Side-chain edits in a nanobody against mannose-6-phosphate isomerase

The target is mannose-6-phosphate isomerase from Synechococcales: MALETRQNRPWGWFEILGAADGYLVKRLCIHAGQRISLQRHNHRDEHWLVVAGQGELECDGQVIVAGPGTSLAVPRRAVHRISAGASDLILVEVQLGAPLSETDIERLADDYGRSIP

The starting nanobody, numbered sequentially along its chain: QVQLVESGGGLVQAGGSLRLSCAASGRTSSINAMGWFRQAPGKEREFVAAILLSTGFTYYADSVKGRFTISRDNAKNTVYLQMNSLKPEDTAVYYCAANTRIGGILKESSSYDYWGQGTQVTVSS

Modelled complex:
């Protein structure tokens, strides 16, 4: 049985660890020196907990220098980004909301040339 | 344990440019980020720019975005602030700062453990 449903991205990967009505849990790996798009979502809050590596967590223009144990809550519509430092950054993200969809994303800046409105 | 020395300040006409330098020495391997703050007379110290030494990622205050550029040398021991299109409101003492702590907010002065003595920038109209 597959224990994870890993999805690759230019910055690394994520995998869904669990989901039920109103929530979804992901593990993300952001490869060293990479970062996700600067983005926001309309229909979910996110809660982040760094479990390995060092990097930065950004929400609404505030940037936190992060390592294992650093956490941050991201309200819906907050502009956010996660950046890895010199090593891979691994974190767990809990999404709360409805509907929860991978298409609920507005990218504001992206290192990889994906769509920016 | 970390020493920071700024240079490059001075008097310049509005519209002009200056380049500030900040050299770090001592236990520089502990530095996560270096940044610039500024303080005008009677004002609180405010964030200008920061750079993450491991990646080169940069962050700016809105008031300077597009006009100022923070950068680093290859050894990551010196950072620079290129200030273009200077305005009288940019007049301040500019301080270099270094962050060595996890959990700090990069744009908050309280998150920086080490500070230079400052360099005066005066922009005349």
């Amino acid at each position: 049985m597959a224990l994870e449903t890993r999805q690759n991205r230019p910055w690394g990967w994520f995998e869904i660890l669990g989901a039920a009505d109103g929530y979804l849990v992901k593990r993300l790996c952001i490869h060293a020196g990479q970062r996700i798009s600067l983005q926001r979502h309309n229909h979910r809050d996110e809660h982040w907990l760094v479990v390995a590596g060092q990097g930065e967590l950004e929400c609404d223009g505030q940037v936190i220098v992060a390592g294992p144990g650093t956490s941050l809550a991201v309200p819906r519509r907050a502009v956010h980004r996660i950046s890895a430092g010199a090593s891979d950054l691994i974190l767990v993200e809990v999404q709360l909301g409805a509907p929860l969809s991978e298409t609920d994303i507005e990218r504001l800046a992206d290192d990889y040339g994906r769509s920016i409105p | 344990q970390v020493q920071l020395v700024e240079s490059g300040g001075g008097l310049v006409q509005a519209g002009g440019s200056l380049r500030l330098s900040c050299a770090a020495s001592g236990r520089t391997s502990s530095i996560n980020a270096m940044g610039w703050f500024r303080q005008a007379p009677g004002k609180e110290r405010e964030f200008v720019a920061a750079i993450l030494l491991s990646t080169g990622f940069t962050y700016y205050a809105d008031s300077v975005k597009g006009r100022f550029t923070i950068s680093r040398d290859n050894a990551k021991n010196t950072v620079y602030l290129q200030m273009n299109s200077l305005k009288p409101e940019d007049t301040a003492v500019y301080y270099c700062a270094a962050n060595t702590r996890i959990g700090g907010i990069l744009k908050e002065s309280s998150s920086y453990d080490y500070w230079g003595q400052g360099t005066q920038v005066t922009v005349s109209s």

Nothing here is measured; all structures and effects on binding are a model's predictions.

With the starting design as the parent, what does F57Y + N99I + S109P do?

Result: The variant ranks better and becomes the parent. In CDR2, Tyr57 still rests against target Arg35 and Ser83, and gains a hydrogen bond to Arg35. In CDR3, Ile99 packs against target Val65, which asparagine only grazed, while position 109 stays off the interface. Binder Thr55 and Tyr59 also gain hydrogen bonds to target Glu56. Polar and hydrophobic gains may both help, but no edit can be credited alone.

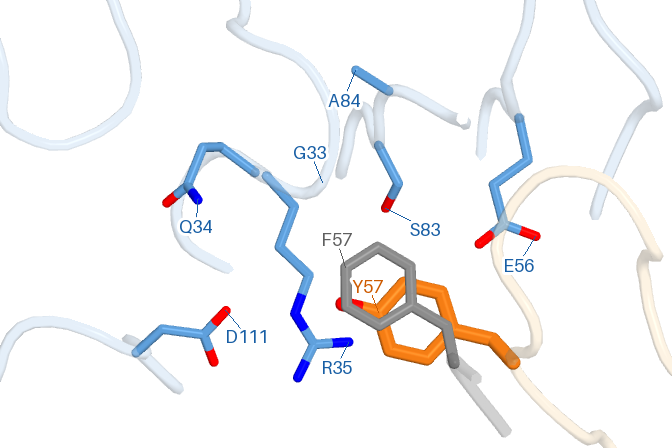
F57Y near target Gly33, Arg35 and Ser83, with the old side chain gray, the new one orange and target residues blue. Each close-up shows one of several predicted models, with close polar atoms joined by dashes; the text goes by what most predictions agree on, which may be fewer bonds.

How does A33S + L106P compare with this parent?

Result: It is strongly disfavored by the calculation, which finds no reliable pose. In the parent, Ala33 only brushes target Val65, whereas Leu106 lies against target Val63 and pairs with its backbone. Proline lacks an amide hydrogen and may break this pairing.

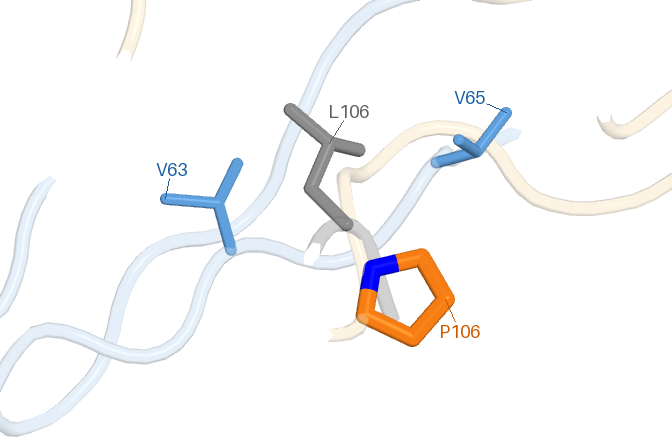
L106P laid onto the parent's pose, beside target Val63 and Val65.

What follows from G103N + K107P?

Result: The variant ranks far worse and cannot be placed with confidence. The parent's Gly103 hydrogen-bonds to the backbone of target Val65, and its Lys107 to that of target Gly61. Losing a flexible glycine or adding a rigid proline could distort this stretch of CDR3.

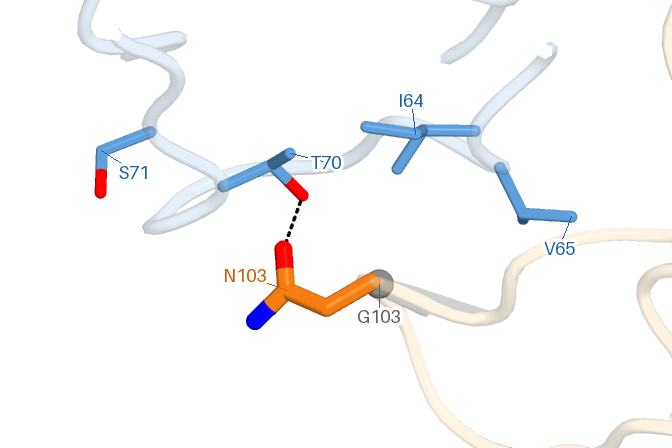
G103N near target Val65, Thr70 and Ser71.

And G103N + L106G?

Result: The pair is predicted to be about neutral, so the parent stays. The pose changes, however. Binder Asn103 bonds with target Gly69 and Ser71 in place of Val65, and Gly106 loses leucine's hold on target Val63. The new contacts may offset the lost ones, so this says little about either edit in the original pose.

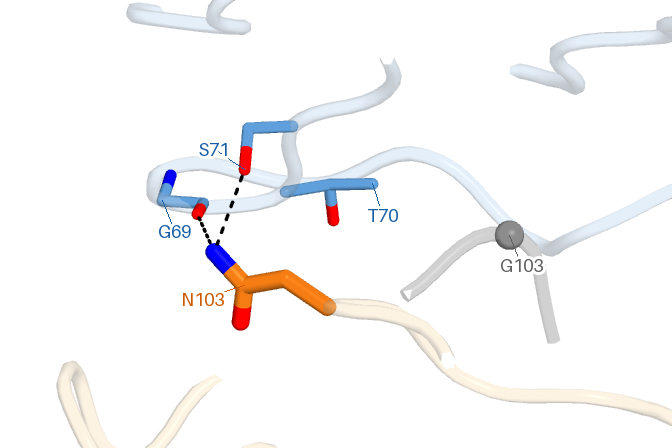
G103N near target Gly69, Thr70 and Ser71, with the parent laid onto the new pose.

How does S54L + G103L fare?

Result: It is predicted to bind much worse, and no dependable pose emerges. The parent's Ser54 lightly touches target Gly55, Gly85 and Ala86, and its Gly103 lies along the backbone of target Val65. Leucine may fit poorly at either site, but there are no new contacts to confirm this.

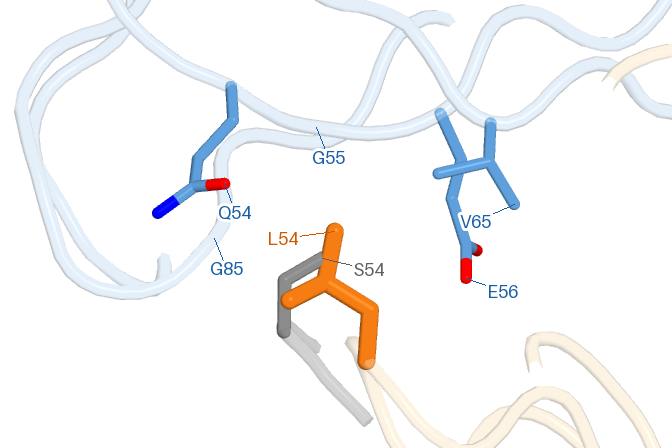
S54L near target Gln54, Gly55 and Gly85.

What is the effect of S54N + T55H?

Result: The edits are predicted to weaken binding. Binder Asn54 remains in marginal contact, and His55 keeps threonine's hydrogen bond to target Glu56 but not its packing. Binder Tyr57 and Tyr59 lose their bonds to target Arg35 and Glu56, respectively. The larger histidine ring may unsettle this polar cluster.

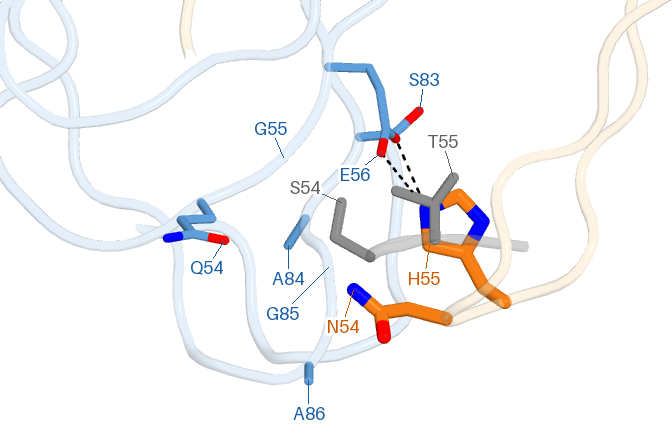
S54N + T55H near target Glu56, Gly85 and Ala86.

Where does N32R + L52F + Y59K rank?

Result: It ranks far worse than the parent. Binder Arg32 gains a hydrogen bond to target Gln54, Phe52 reaches target Val63, and Lys59 forms a salt bridge with target Glu58. Yet target Glu56 loses its hydrogen bonds from binder positions 55 and 59, and Tyr57 trades its bond to target Arg35 for one to Gly33. The new polar contacts apparently cannot make up for the disruption around Glu56.

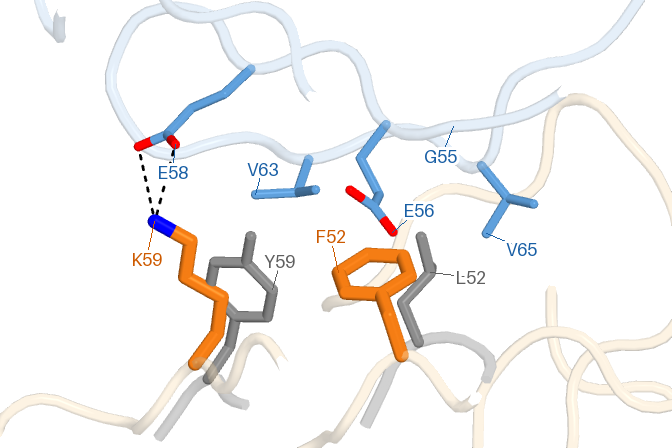
L52F + Y59K near target Glu56, Glu58 and Val63.

What happens with G103W + G104R?

Result: The calculation strongly disfavors it. Both residues keep their backbone bonds to target Val65, and Trp103 adds contact with target Gly69, Thr70 and Ser71. However, binder Ile99 comes away from Val65, and Tyr57 loses its bond to target Arg35. Large side chains may strain a loop shape that suits glycine.

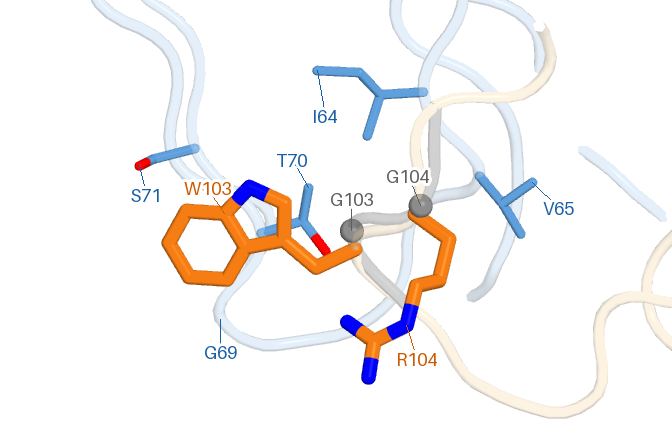
G103W + G104R near target Val65, Gly69, Thr70 and Ser71.

How does N32L + L53E compare?

Result: It is predicted to bind better and becomes the parent. In CDR1, Leu32 sits against target Val65 as asparagine did, and binder position 53 has no lasting target contact before or after. Leucine is a plausible hydrophobic match for valine, but the unchanged contacts neither explain the gain nor show which edit supplies it.

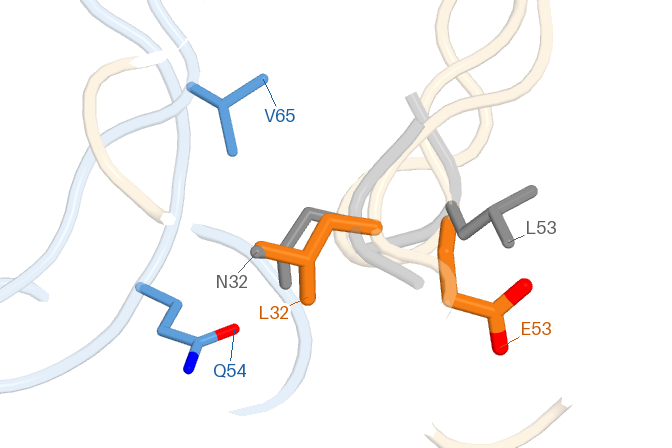
N32L + L53E with target Gln54 and Val65.

What does L52K + G104L do to this parent?

Result: The pair is predicted to be strongly deleterious. Binder Lys52 adds a salt bridge to target Glu56, and Leu104 keeps the backbone bond to target Val65. Binder Thr55 and Tyr57, though, no longer pack against Glu56. Lysine may crowd that site or be costly to bury, and leucine may be a poor substitute for Gly104.

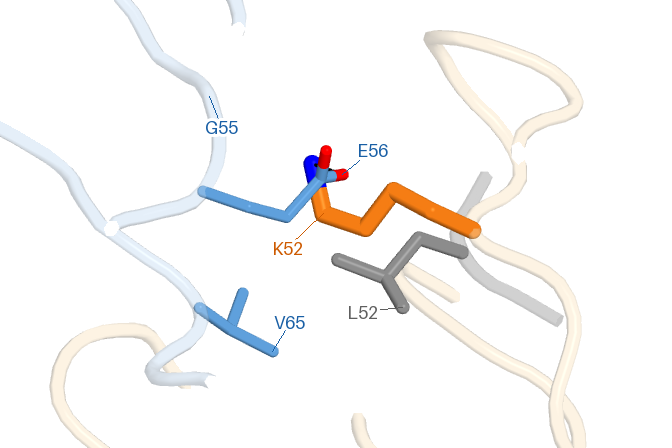
L52K near target Gly55, Glu56 and Val65.

What about I99V + I102L + G104N?

Result: This variant ranks much worse. The shorter Val99 scarcely reaches target Val65, and Leu102 exchanges target Gln54 for Val65 while staying on Ala66 and Gly67. Binder Asn104 retains its backbone bond. Looser packing at 99 is one possible cause; another is losing Gly104, as every variant replacing it ranks far worse.

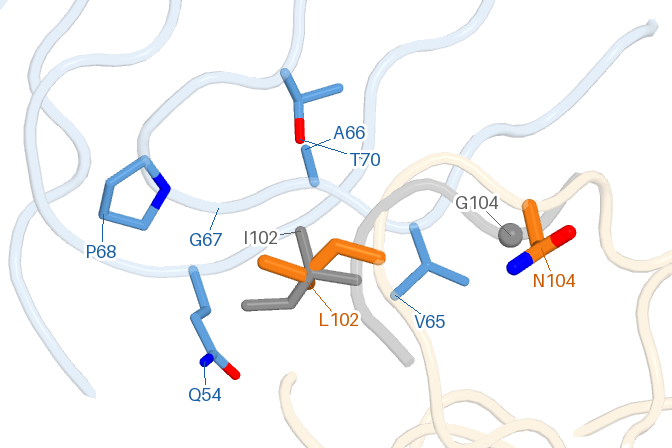
I102L + G104N near target Gln54, Val65, Ala66 and Gly67.

How does the calculation treat Y59T + I102K?

Result: The variant is heavily disfavored. Binder Thr59 loses the tyrosine's contacts with target Glu56 and Val63, while Lys102 shifts from target Gln54 and Ala66 toward Pro68. Binder Tyr57 also leaves target Arg35 and Ser83. Threonine is probably too short, and lysine may be a poor match for a patch that accepts isoleucine.

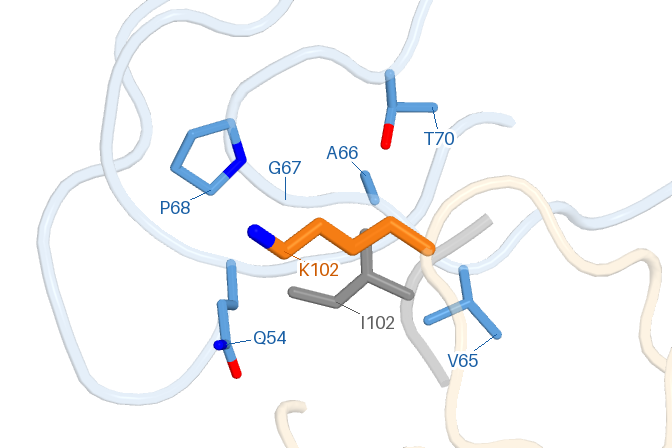
I102K near target Gln54, Ala66, Gly67 and Pro68.

What comes of L32W + S54I + T55V?

Result: Binding is predicted to weaken greatly, and the model settles on no trustworthy pose. Valine resembles the parent's Thr55 in shape but lacks the hydroxyl suited to target Glu56. That loss is a candidate cause, as is the bulk of Trp32 beside target Val65 or of Ile54 beside target Gly85.

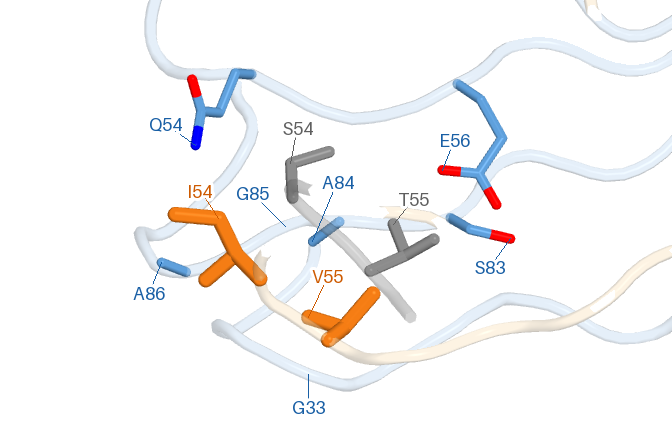
S54I + T55V near target Gln54, Glu56 and Gly85.

How does Y57F + I99N + G103N rank?

Result: It ranks worse. Binder Phe57 stays against target Arg35 and Ser83 without tyrosine's hydrogen bond, and Asn99 largely withdraws from target Val65. Binder Asn103 keeps its backbone pairing and adds a bond to target Thr70, while Ile102 loses target Gln54. This is consistent with Tyr57 and Ile99 being useful, although G103N clouds the comparison.

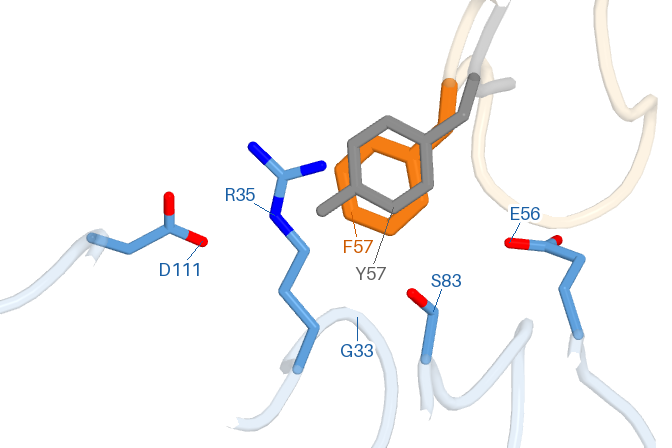
Y57F near target Arg35, Glu56 and Ser83.

What is the effect of L52G + S54Q?

Result: The pair is predicted to be beneficial and is kept. Where serine made only glancing contact, binder Gln54 hydrogen-bonds to the target's own Gln54 and packs against it and Gly85. Binder Gly52 gives up most of leucine's contact with target Glu56, and Tyr57 moves its hydrogen bond from target Arg35 to the backbone of Gly33. Glutamine's reach may supply the gain, or glycine may make room for the loop to settle; the edits are not tested separately.

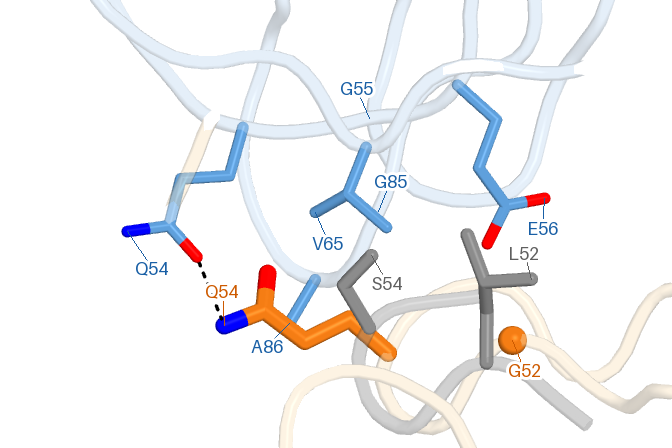
L52G + S54Q near target Gln54, Glu56 and Gly85.

The best design carries N32L + L52G + L53E + S54Q + F57Y + N99I + S109P. It ranks far better than the start and has a confidently predicted interface.

Its sequence: QVQLVESGGGLVQAGGSLRLSCAASGRTSSILAMGWFRQAPGKEREFVAAIGEQTGYTYYADSVKGRFTISRDNAKNTVYLQMNSLKPEDTAVYYCAAITRIGGILKEPSSYDYWGQGTQVTVSS

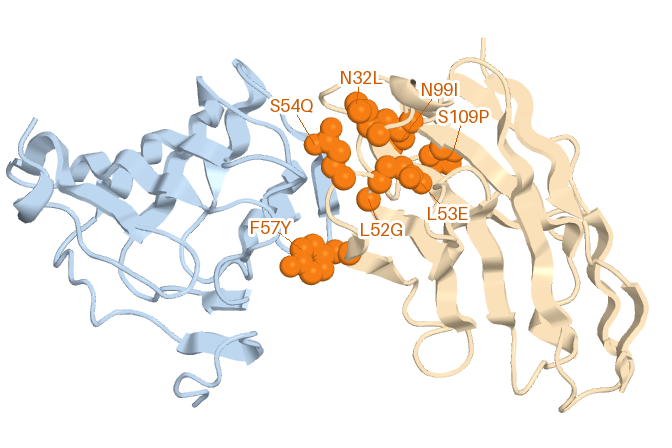
The final complex, with the target pale blue, the binder pale orange and side chains that differ from the start as orange spheres.

Against this target, the predictions favor a CDR3 that pairs its backbone with a target strand: Gly103 and Gly104 with Val65, and Leu106 with Val63, while Lys107 bonds to nearby target Gly61. They favor aliphatic side chains around that pairing, with binder Leu32 and Ile99 on target Val65, and Ile102 on target Gln54, Ala66 and Gly67.

In CDR2 they favor uncharged hydrogen-bonding groups: Thr55 and Tyr59 for target Glu56, Tyr57 for the site formed by target Gly33, Arg35 and Ser83, and Gln54 for target Gln54 and Gly85, accompanied by a small residue at binder position 52.

The calculation disfavors variants with proline at binder position 106 or 107, bulky residues at 103, replacements for Gly104, phenylalanine or lysine at 52, branched hydrophobic residues at 54, or no hydroxyl at 55. Variants replacing Tyr59 or Ile102 also rank far worse. These warnings all come from combined edits, but they suggest preserving the backbone pairing and the network around target Glu56 before adding a salt bridge or a larger side chain.